Biochemist: The target is a bacterial plasmid stabilization protein, or possibly one domain of it: MKVRLEMTRPALKDLARLDRITRERVVAALERLTQHPETVDLKKLEGTTDIWRYRVGDWRVILRFDREKGILYVLHVKHRREAYRG

The starting design is a 78-residue minibinder: QEVDVNFSADDPNGFGELILLIAQLKASVPSDDVEEELELIRDAAIENAGGDEEKMNSPSAKKGMEAARRILEAAAAQ

A model of the two together, with the target as the first chain:
């Protein structure tokens, strides 16, 4: 089954808070994830069944993969310091 | 096309699931060279493992690569 990428409302809010250049980089990175997934830095989050982290420079794109629906949800876009220091 | 691969006990770090996810994403983009796509997936997995090719010998990696082949072959047949 082919996988589709979907933006959640929290992820859209996260994108809206970024400056324009950073937002453009993250959007381009999301396009690369769909077109050239073999080139991206993806890791499954330890202790989860379906949460993935996509590393984009100093930014982390948090994803949830729903294997049944074939949907990869973009949950959040956080700076590495925010993701670490909570 | 359905790929029902259970990694739970055999894939605690999600390595085989990474291979499978990359293959599923690649299946969304047309390609008729399945062997080239599998080589790209293998290379990405090795890079994800820090260059540790021995991880490709694990049961989860082998299951992942076998599933990836089935996914890509099905996509190429469309």
């Amino acid at each position: 089954m082919k996988v589709r990428l979907e933006m959640t409302r929290p992820a859209l809010k996260d994108l809206a808070r970024l400056d324009r250049i950073t937002r453009e980089r993250v959007v381009a990175a999301l396009e690369r994830l769909t077109q050239h997934p073999e080139t991206v830095d993806l890791k499954k989050l330890e202790g989860t069944t379906d949460i993935w982290r996509y590393r984009v420079g100093d930014w982390r794109v948090i994803l949830r993969f729903d294997r049944e629906k074939g949907i990869l949800y973009v949950l959040h876009v956080k700076h590495r310091r925010e993701a670490y220091r909570g | 096309q359905e790929v029902d691969v259970n990694f739970s006990a055999d894939d605690p770090n999600g390595f085989g699931e990474l291979i499978l996810l990359i293959a599923q994403l690649k299946a969304s983009v047309p390609s008729d060279d399945v062997e080239e796509e599998l080589e790209l997936i293998r290379d990405a997995a090795i890079e994800n493992a820090g260059g540790d090719e021995e991880k490709m010998n694990s049961p989860s990696a082998k299951k992942g690569m076998e599933a990836a082949r089935r996914i890509l072959e099905a996509a190429a047949a469309q």

How does it sit on the target?

Structural biologist: The structures are predictions, and every effect on binding is a computed judgment of the modelled interface, with nothing measured. The binder's first helix lays Leu18, Leu21, Gln24 and Leu25 across a largely hydrophobic surface formed by the target's Val3, Pro37, Leu42, Trp52 and Phe65. Its Ile22 rests on target Pro37 and Glu38, while Glu17 forms salt bridges with target Lys44 and Arg67, and Lys26 with Glu38. From the second helix, Leu40 and Ala44 touch target Glu38, and Asn48 hydrogen-bonds to the backbone of target Leu42.

Biochemist: What does Leu25Phe do in the binder's first helix?

Structural biologist: It scores far below the starting design. Leucine sits against target Val3 and Pro37, and the ring keeps both while reaching Arg4, Thr34 and Leu72. Touching more residues need not mean fitting better, and the site may suit a smaller, more flexible side chain.

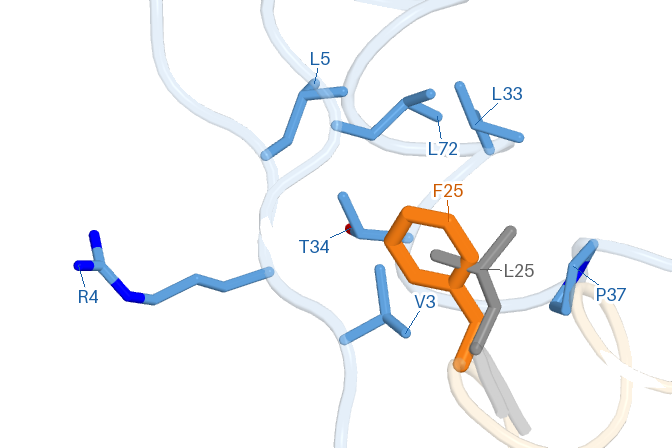
Leu25Phe near target Val3, Thr34, Pro37 and Leu72, with the old side chain gray, the new one orange and target residues blue. The close-ups each come from a single predicted structure, whose polar contacts are dashed; the text goes by what most predictions agree on, which may be fewer bonds.

Biochemist: What about Val5Ser, Asn13Asp and Gln24Leu together?

Structural biologist: This variant ranks higher and becomes the working design. Neither Ser5 nor Asp13, both in loops, holds a steady target contact. Leu24 keeps glutamine's contacts with target Val3 and Phe65 and adds Met1. A nonpolar side chain plausibly suits those greasy neighbors, though the gain belongs to the edits as a group.

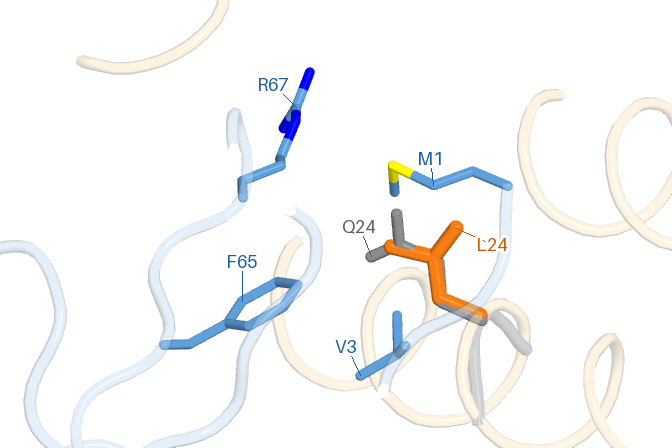
Gln24Leu with target Met1, Val3, Phe65 and Arg67.

Biochemist: How does Leu21Val fare?

Structural biologist: It is predicted to bind more weakly, so Leu21 stays. Both side chains lie against target Trp52 and Phe65, but valine is a carbon smaller and probably fills the space beside those rings less completely.

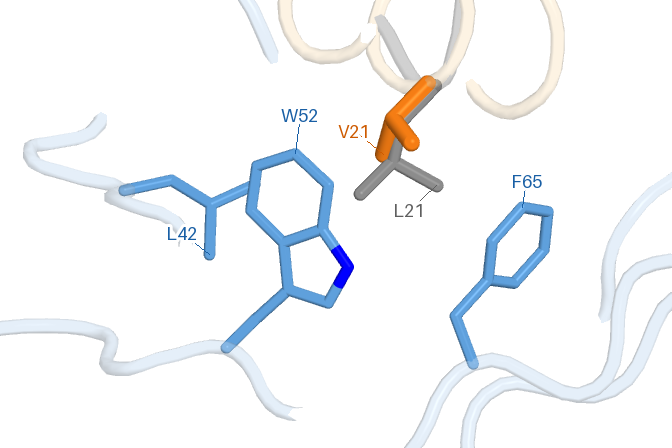
Leu21Val with target Leu42, Trp52 and Phe65.

Biochemist: And Ala44Gly, in the second helix?

Structural biologist: That scores above the working design and is carried forward. Alanine presses against target Glu38, whereas glycine only grazes it. Elsewhere, binder Asn48 gains a hydrogen bond to the backbone of target Val40, and the Ser5 backbone gains one to target Arg67. Glycine usually costs a helix some stability, but losing the methyl group may let this one settle more comfortably against the target.

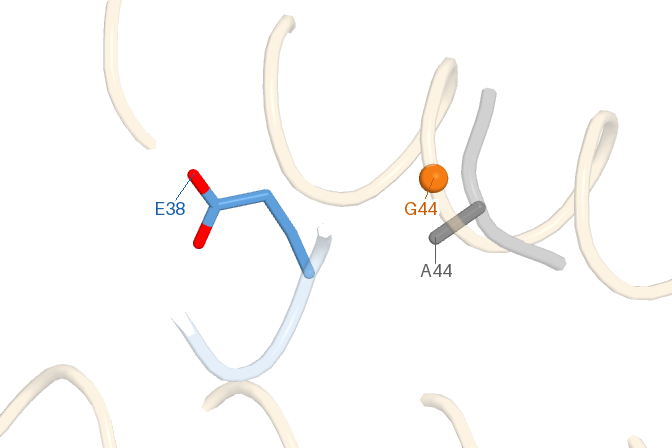
Ala44Gly beside target Glu38.

Biochemist: What happens with Leu18Met?

Structural biologist: The ranking is essentially unchanged, and leucine stays. Methionine keeps the contact with target Trp52 but gives up Leu42, which binder Leu21 picks up. Asn48 also loses its bond to target Val40. The neighboring leucine may be making up for what position 18 drops.

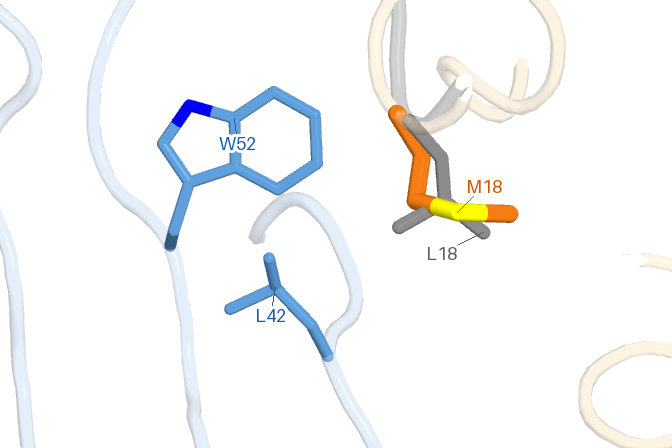
Leu18Met with target Leu42 and Trp52.

Biochemist: Suppose Leu21Ser, Leu40Lys and Gly44Leu come together?

Structural biologist: The variant ranks far lower and is set aside. The prediction cannot place the binder reliably, so there are no new contacts to read. Serine removes hydrophobic bulk from target Trp52 and Phe65, while the other edits alter positions beside target Glu38. Lost packing and crowding are both plausible, but the causes cannot be separated.

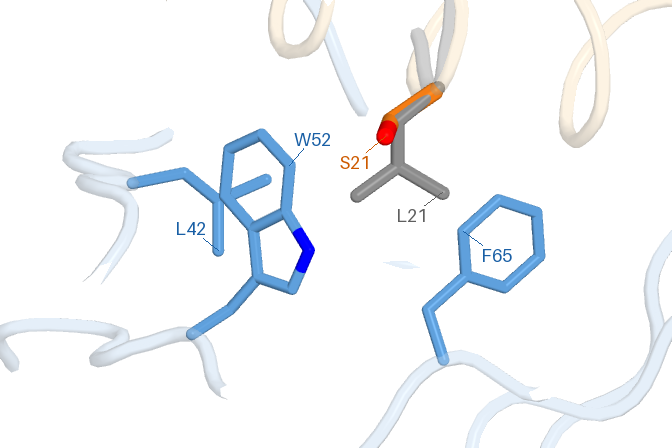
Leu21Ser, with the variant laid onto the earlier design's pose, near target Leu42, Trp52 and Phe65.

Biochemist: What of Val3Ala, Ile22Asn and Gln78Tyr in the binder?

Structural biologist: Together they score below the working design. Binder Val3 and Gln78 only brush target Arg67 and Lys2, respectively, and their replacements make no steady contact. Asn22 keeps isoleucine's contact with target Pro37 but loses Glu38, and the bond from Asn48 to target Val40 disappears. A polar amide may cover the proline poorly, although this variant does not isolate that edit.

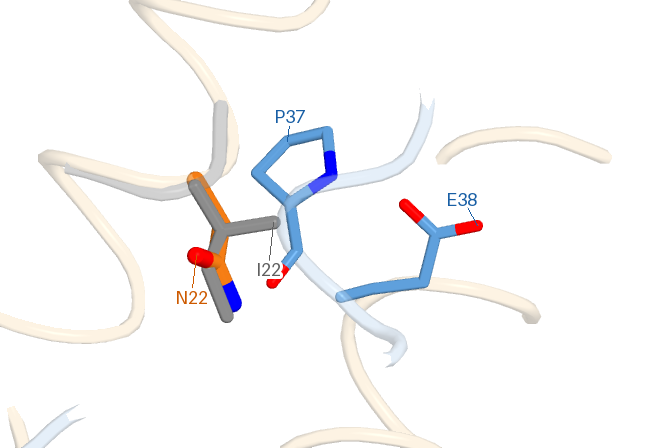
Ile22Asn with target Pro37 and Glu38.

Biochemist: How does Leu18Thr compare?

Structural biologist: It comes out about level, so the working design is unchanged. Threonine still touches target Leu42 and swaps packing against Trp52 for a hydrogen bond to it. Binder Leu21 again picks up Leu42, while Glu17 loses contact with target Trp52 and Leu24 with target Val3. Position 18 seems able to accept some polarity.

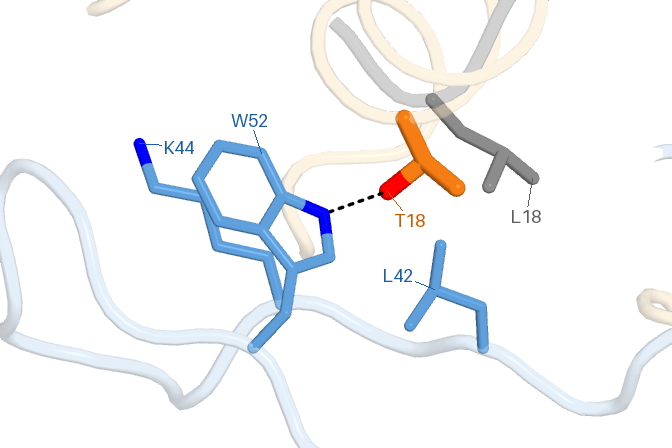
Leu18Thr with target Leu42, Lys44 and Trp52.

Biochemist: What does the binder's Leu40Glu do?

Structural biologist: Predicted binding is much the same, and Leu40 is kept. Glutamate leans on target Glu38 as leucine does, now bringing like charges close together. Binder Asn48 gains a hydrogen bond to target Lys43, and the Ser5 backbone loses its bond to target Arg67. The expected repulsion brings no clear penalty, perhaps because water screens the charges.

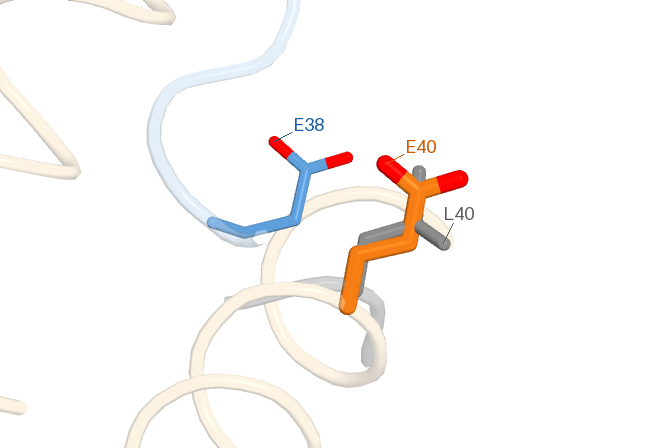
Leu40Glu beside target Glu38.

Biochemist: And Leu21Ile?

Structural biologist: It is predicted to bind more tightly, and Ile21 joins the working design. Its partners are still target Trp52 and Phe65, but the surroundings adjust. Binder Glu17 trades packing on target Lys44 for Phe65, and Leu25 loses target Leu72. Leu24 gains contact with target Lys2 and a backbone-to-backbone hydrogen bond with target Val3. Isoleucine branches like valine but has leucine's volume, so the site appears to reward that shape when the bulk is preserved.

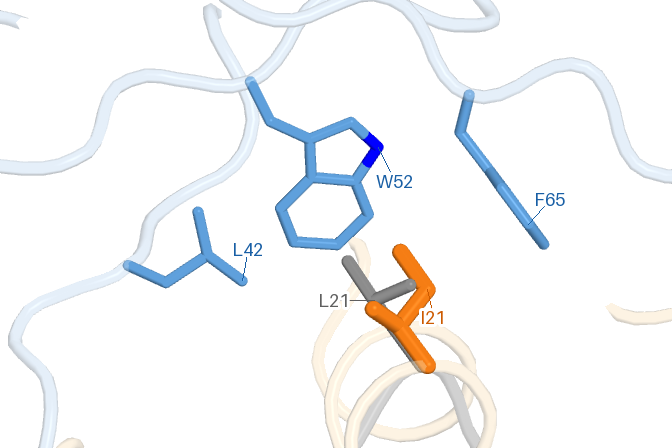
Leu21Ile with target Leu42, Trp52 and Phe65.

Biochemist: Where does Gly44Ile land?

Structural biologist: Far below the working design. Glycine scarcely reaches target Glu38, and with isoleucine there the binder has no dependable predicted placement. Since this edit comes alone, it suggests that the second helix has little room for a bulky side chain at this spot.

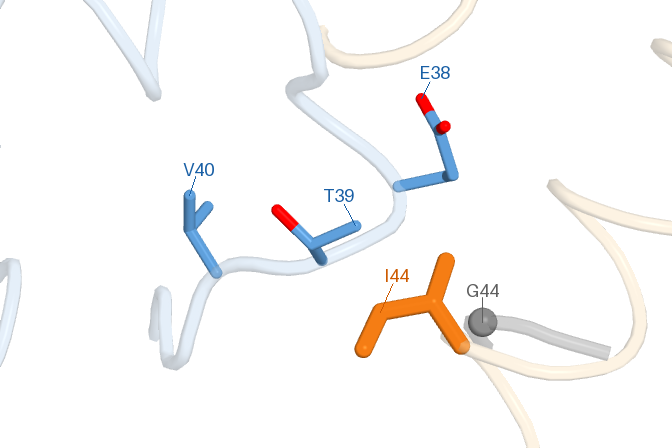
Gly44Ile with target Glu38, Thr39 and Val40.

Biochemist: What about Ser5Pro, in the binder's loop?

Structural biologist: It scores about the same, and serine stays. Ser5 hydrogen-bonds to target Arg67 through both backbone and side chain, whereas proline makes no steady contact. Those bonds apparently add little, as often happens with polar contacts that compete with water.

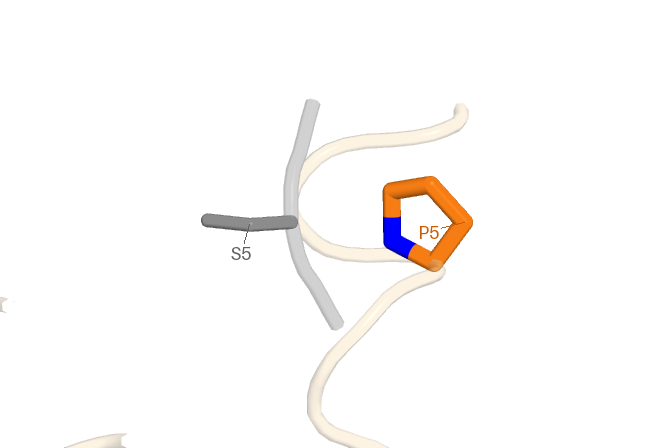
Ser5Pro, with the old binder laid onto the new pose and no target residue close enough to be drawn.

Biochemist: How do Ile21Tyr, Ser28Val and Gly44Tyr fare as a set?

Structural biologist: They rank far lower, and the binder's position becomes uncertain. The edits put a large ring where Ile21 meets target Trp52 and Phe65, remove the Ser28 hydroxyl that bonds to the backbone of target Val3, and add bulk at position 44. That last change echoes Gly44Ile, but any of them could contribute.

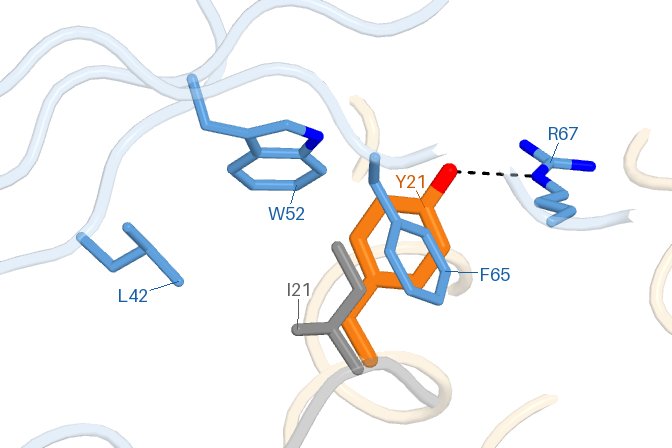
Ile21Tyr with target Leu42, Trp52, Phe65 and Arg67.

Biochemist: And Leu24Gln with Gly44Arg and Asn48Ile?

Structural biologist: This variant is predicted to bind far more weakly. Gln24 keeps target Val3 and Phe65 but loses Met1 and Lys2. Arg44 does find partners, lying against target Glu38 and bonding to the backbone of Val40. Ile48, however, cannot make asparagine's hydrogen bonds to target Leu42 and Lys43, and has no steady contact. Arginine's new contacts evidently do not rescue the combination, and no single edit can be blamed.

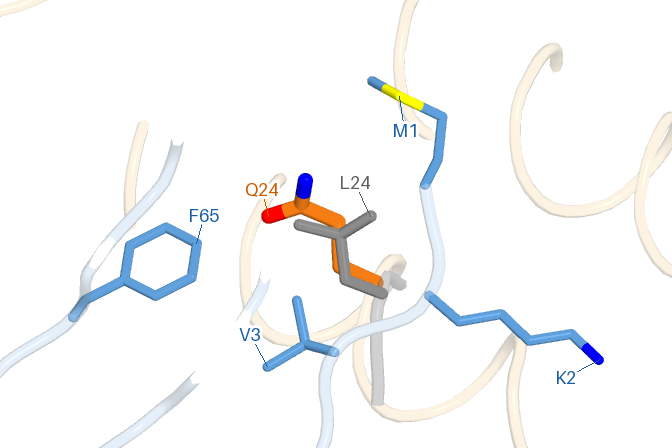
Leu24Gln with target Met1, Lys2, Val3 and Phe65.

Biochemist: What does Ile22Leu give?

Structural biologist: A lower ranking, so isoleucine is retained. Leucine touches the same target residues, Pro37 and Glu38, yet binder Asn48 loses its hydrogen bonds to target Lys43. The different branching may shift how the helices sit, though the local contacts do not explain the drop.

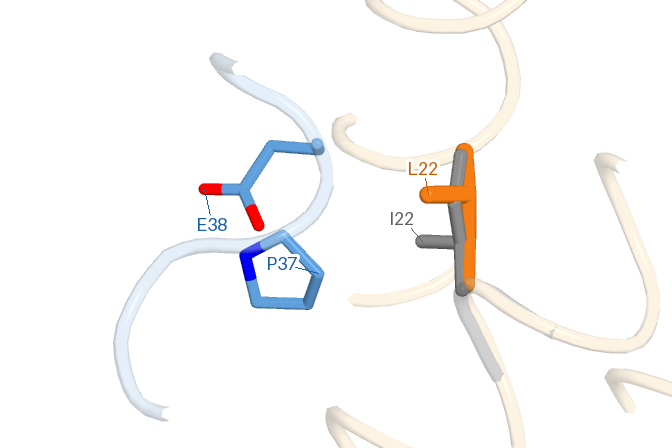
Ile22Leu with target Pro37 and Glu38.

Biochemist: How about Asp13Leu?

Structural biologist: It scores below the working design. Aspartate only skims target Lys44, while leucine rests against target Glu46, and the Ser5 backbone bond to target Arg67 is lost. Since Ser5Pro gives up that bond harmlessly, a likelier explanation is that leucine suits this loop and its charged neighbors poorly.

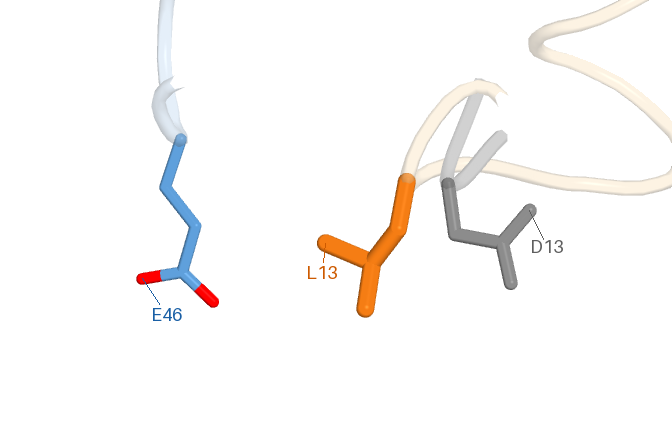
Asp13Leu beside target Glu46.

Biochemist: And Leu25Tyr?

Structural biologist: The prediction is for weaker binding, so Leu25 stays. Tyrosine keeps target Val3 and Pro37, loses Leu33, and reaches Arg4, Thr34 and Leu72, hydrogen-bonding to the backbones of Arg4 and Leu72. Meanwhile, binder Leu24 and Ala27 lose target Lys2, and Leu24 loses its backbone bond to target Val3. The ring seems to make its contacts at the expense of its neighbors.

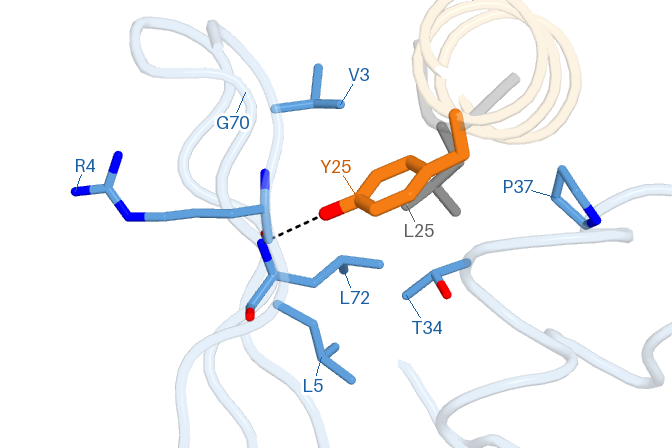
Leu25Tyr with target Val3, Arg4, Thr34, Pro37 and Leu72.

Biochemist: Which design comes out best overall?

Structural biologist: The one carrying Val5Ser, Asn13Asp, Leu21Ile, Gln24Leu and Ala44Gly. It ranks far higher than the start, and its predicted interface is confident. Its sequence is: QEVDSNFSADDPDGFGELILIIALLKASVPSDDVEEELELIRDGAIENAGGDEEKMNSPSAKKGMEAARRILEAAAAQ

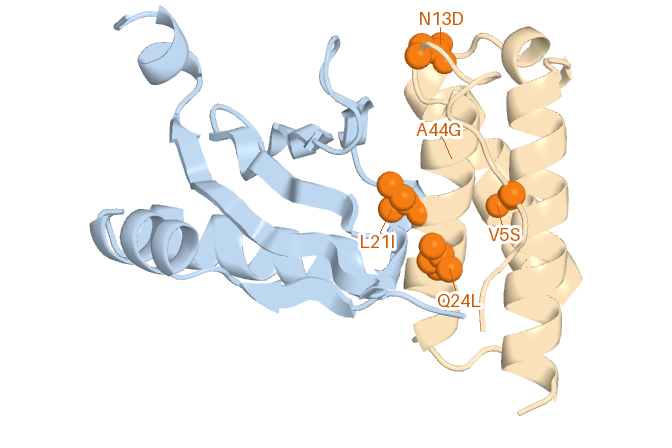
The whole final complex, with the target pale blue, the binder pale orange and side chains that differ from the start as orange spheres.

Biochemist: So what does this target want from a binder?

Structural biologist: The predictions favor a helix bearing medium-sized aliphatic side chains. They prefer Ile21 against target Trp52 and Phe65, Ile22 against Pro37 and Glu38, and Leu25 against Val3, Leu33 and Pro37. Leu24, covering target Met1, Val3 and Phe65, also looks suitable, though it is only compared alongside other edits. On the second helix, they favor glycine at position 44, beside target Glu38.

Polar contacts surround that core. Binder Glu17 pairs with target Lys44 and Lys26 with target Glu38, while Ser28 and Asn48 bond to the target's backbone, but none of these residues is changed on its own. Binder positions 5, 18 and 40 tolerate the single edits tried.

The predictions disfavor aromatic rings at binder position 25, shrinking position 21, bulk at position 44 and leucine at position 13 or 22. On this surface, they reward a well-matched shape more than a side chain that simply reaches more of the target.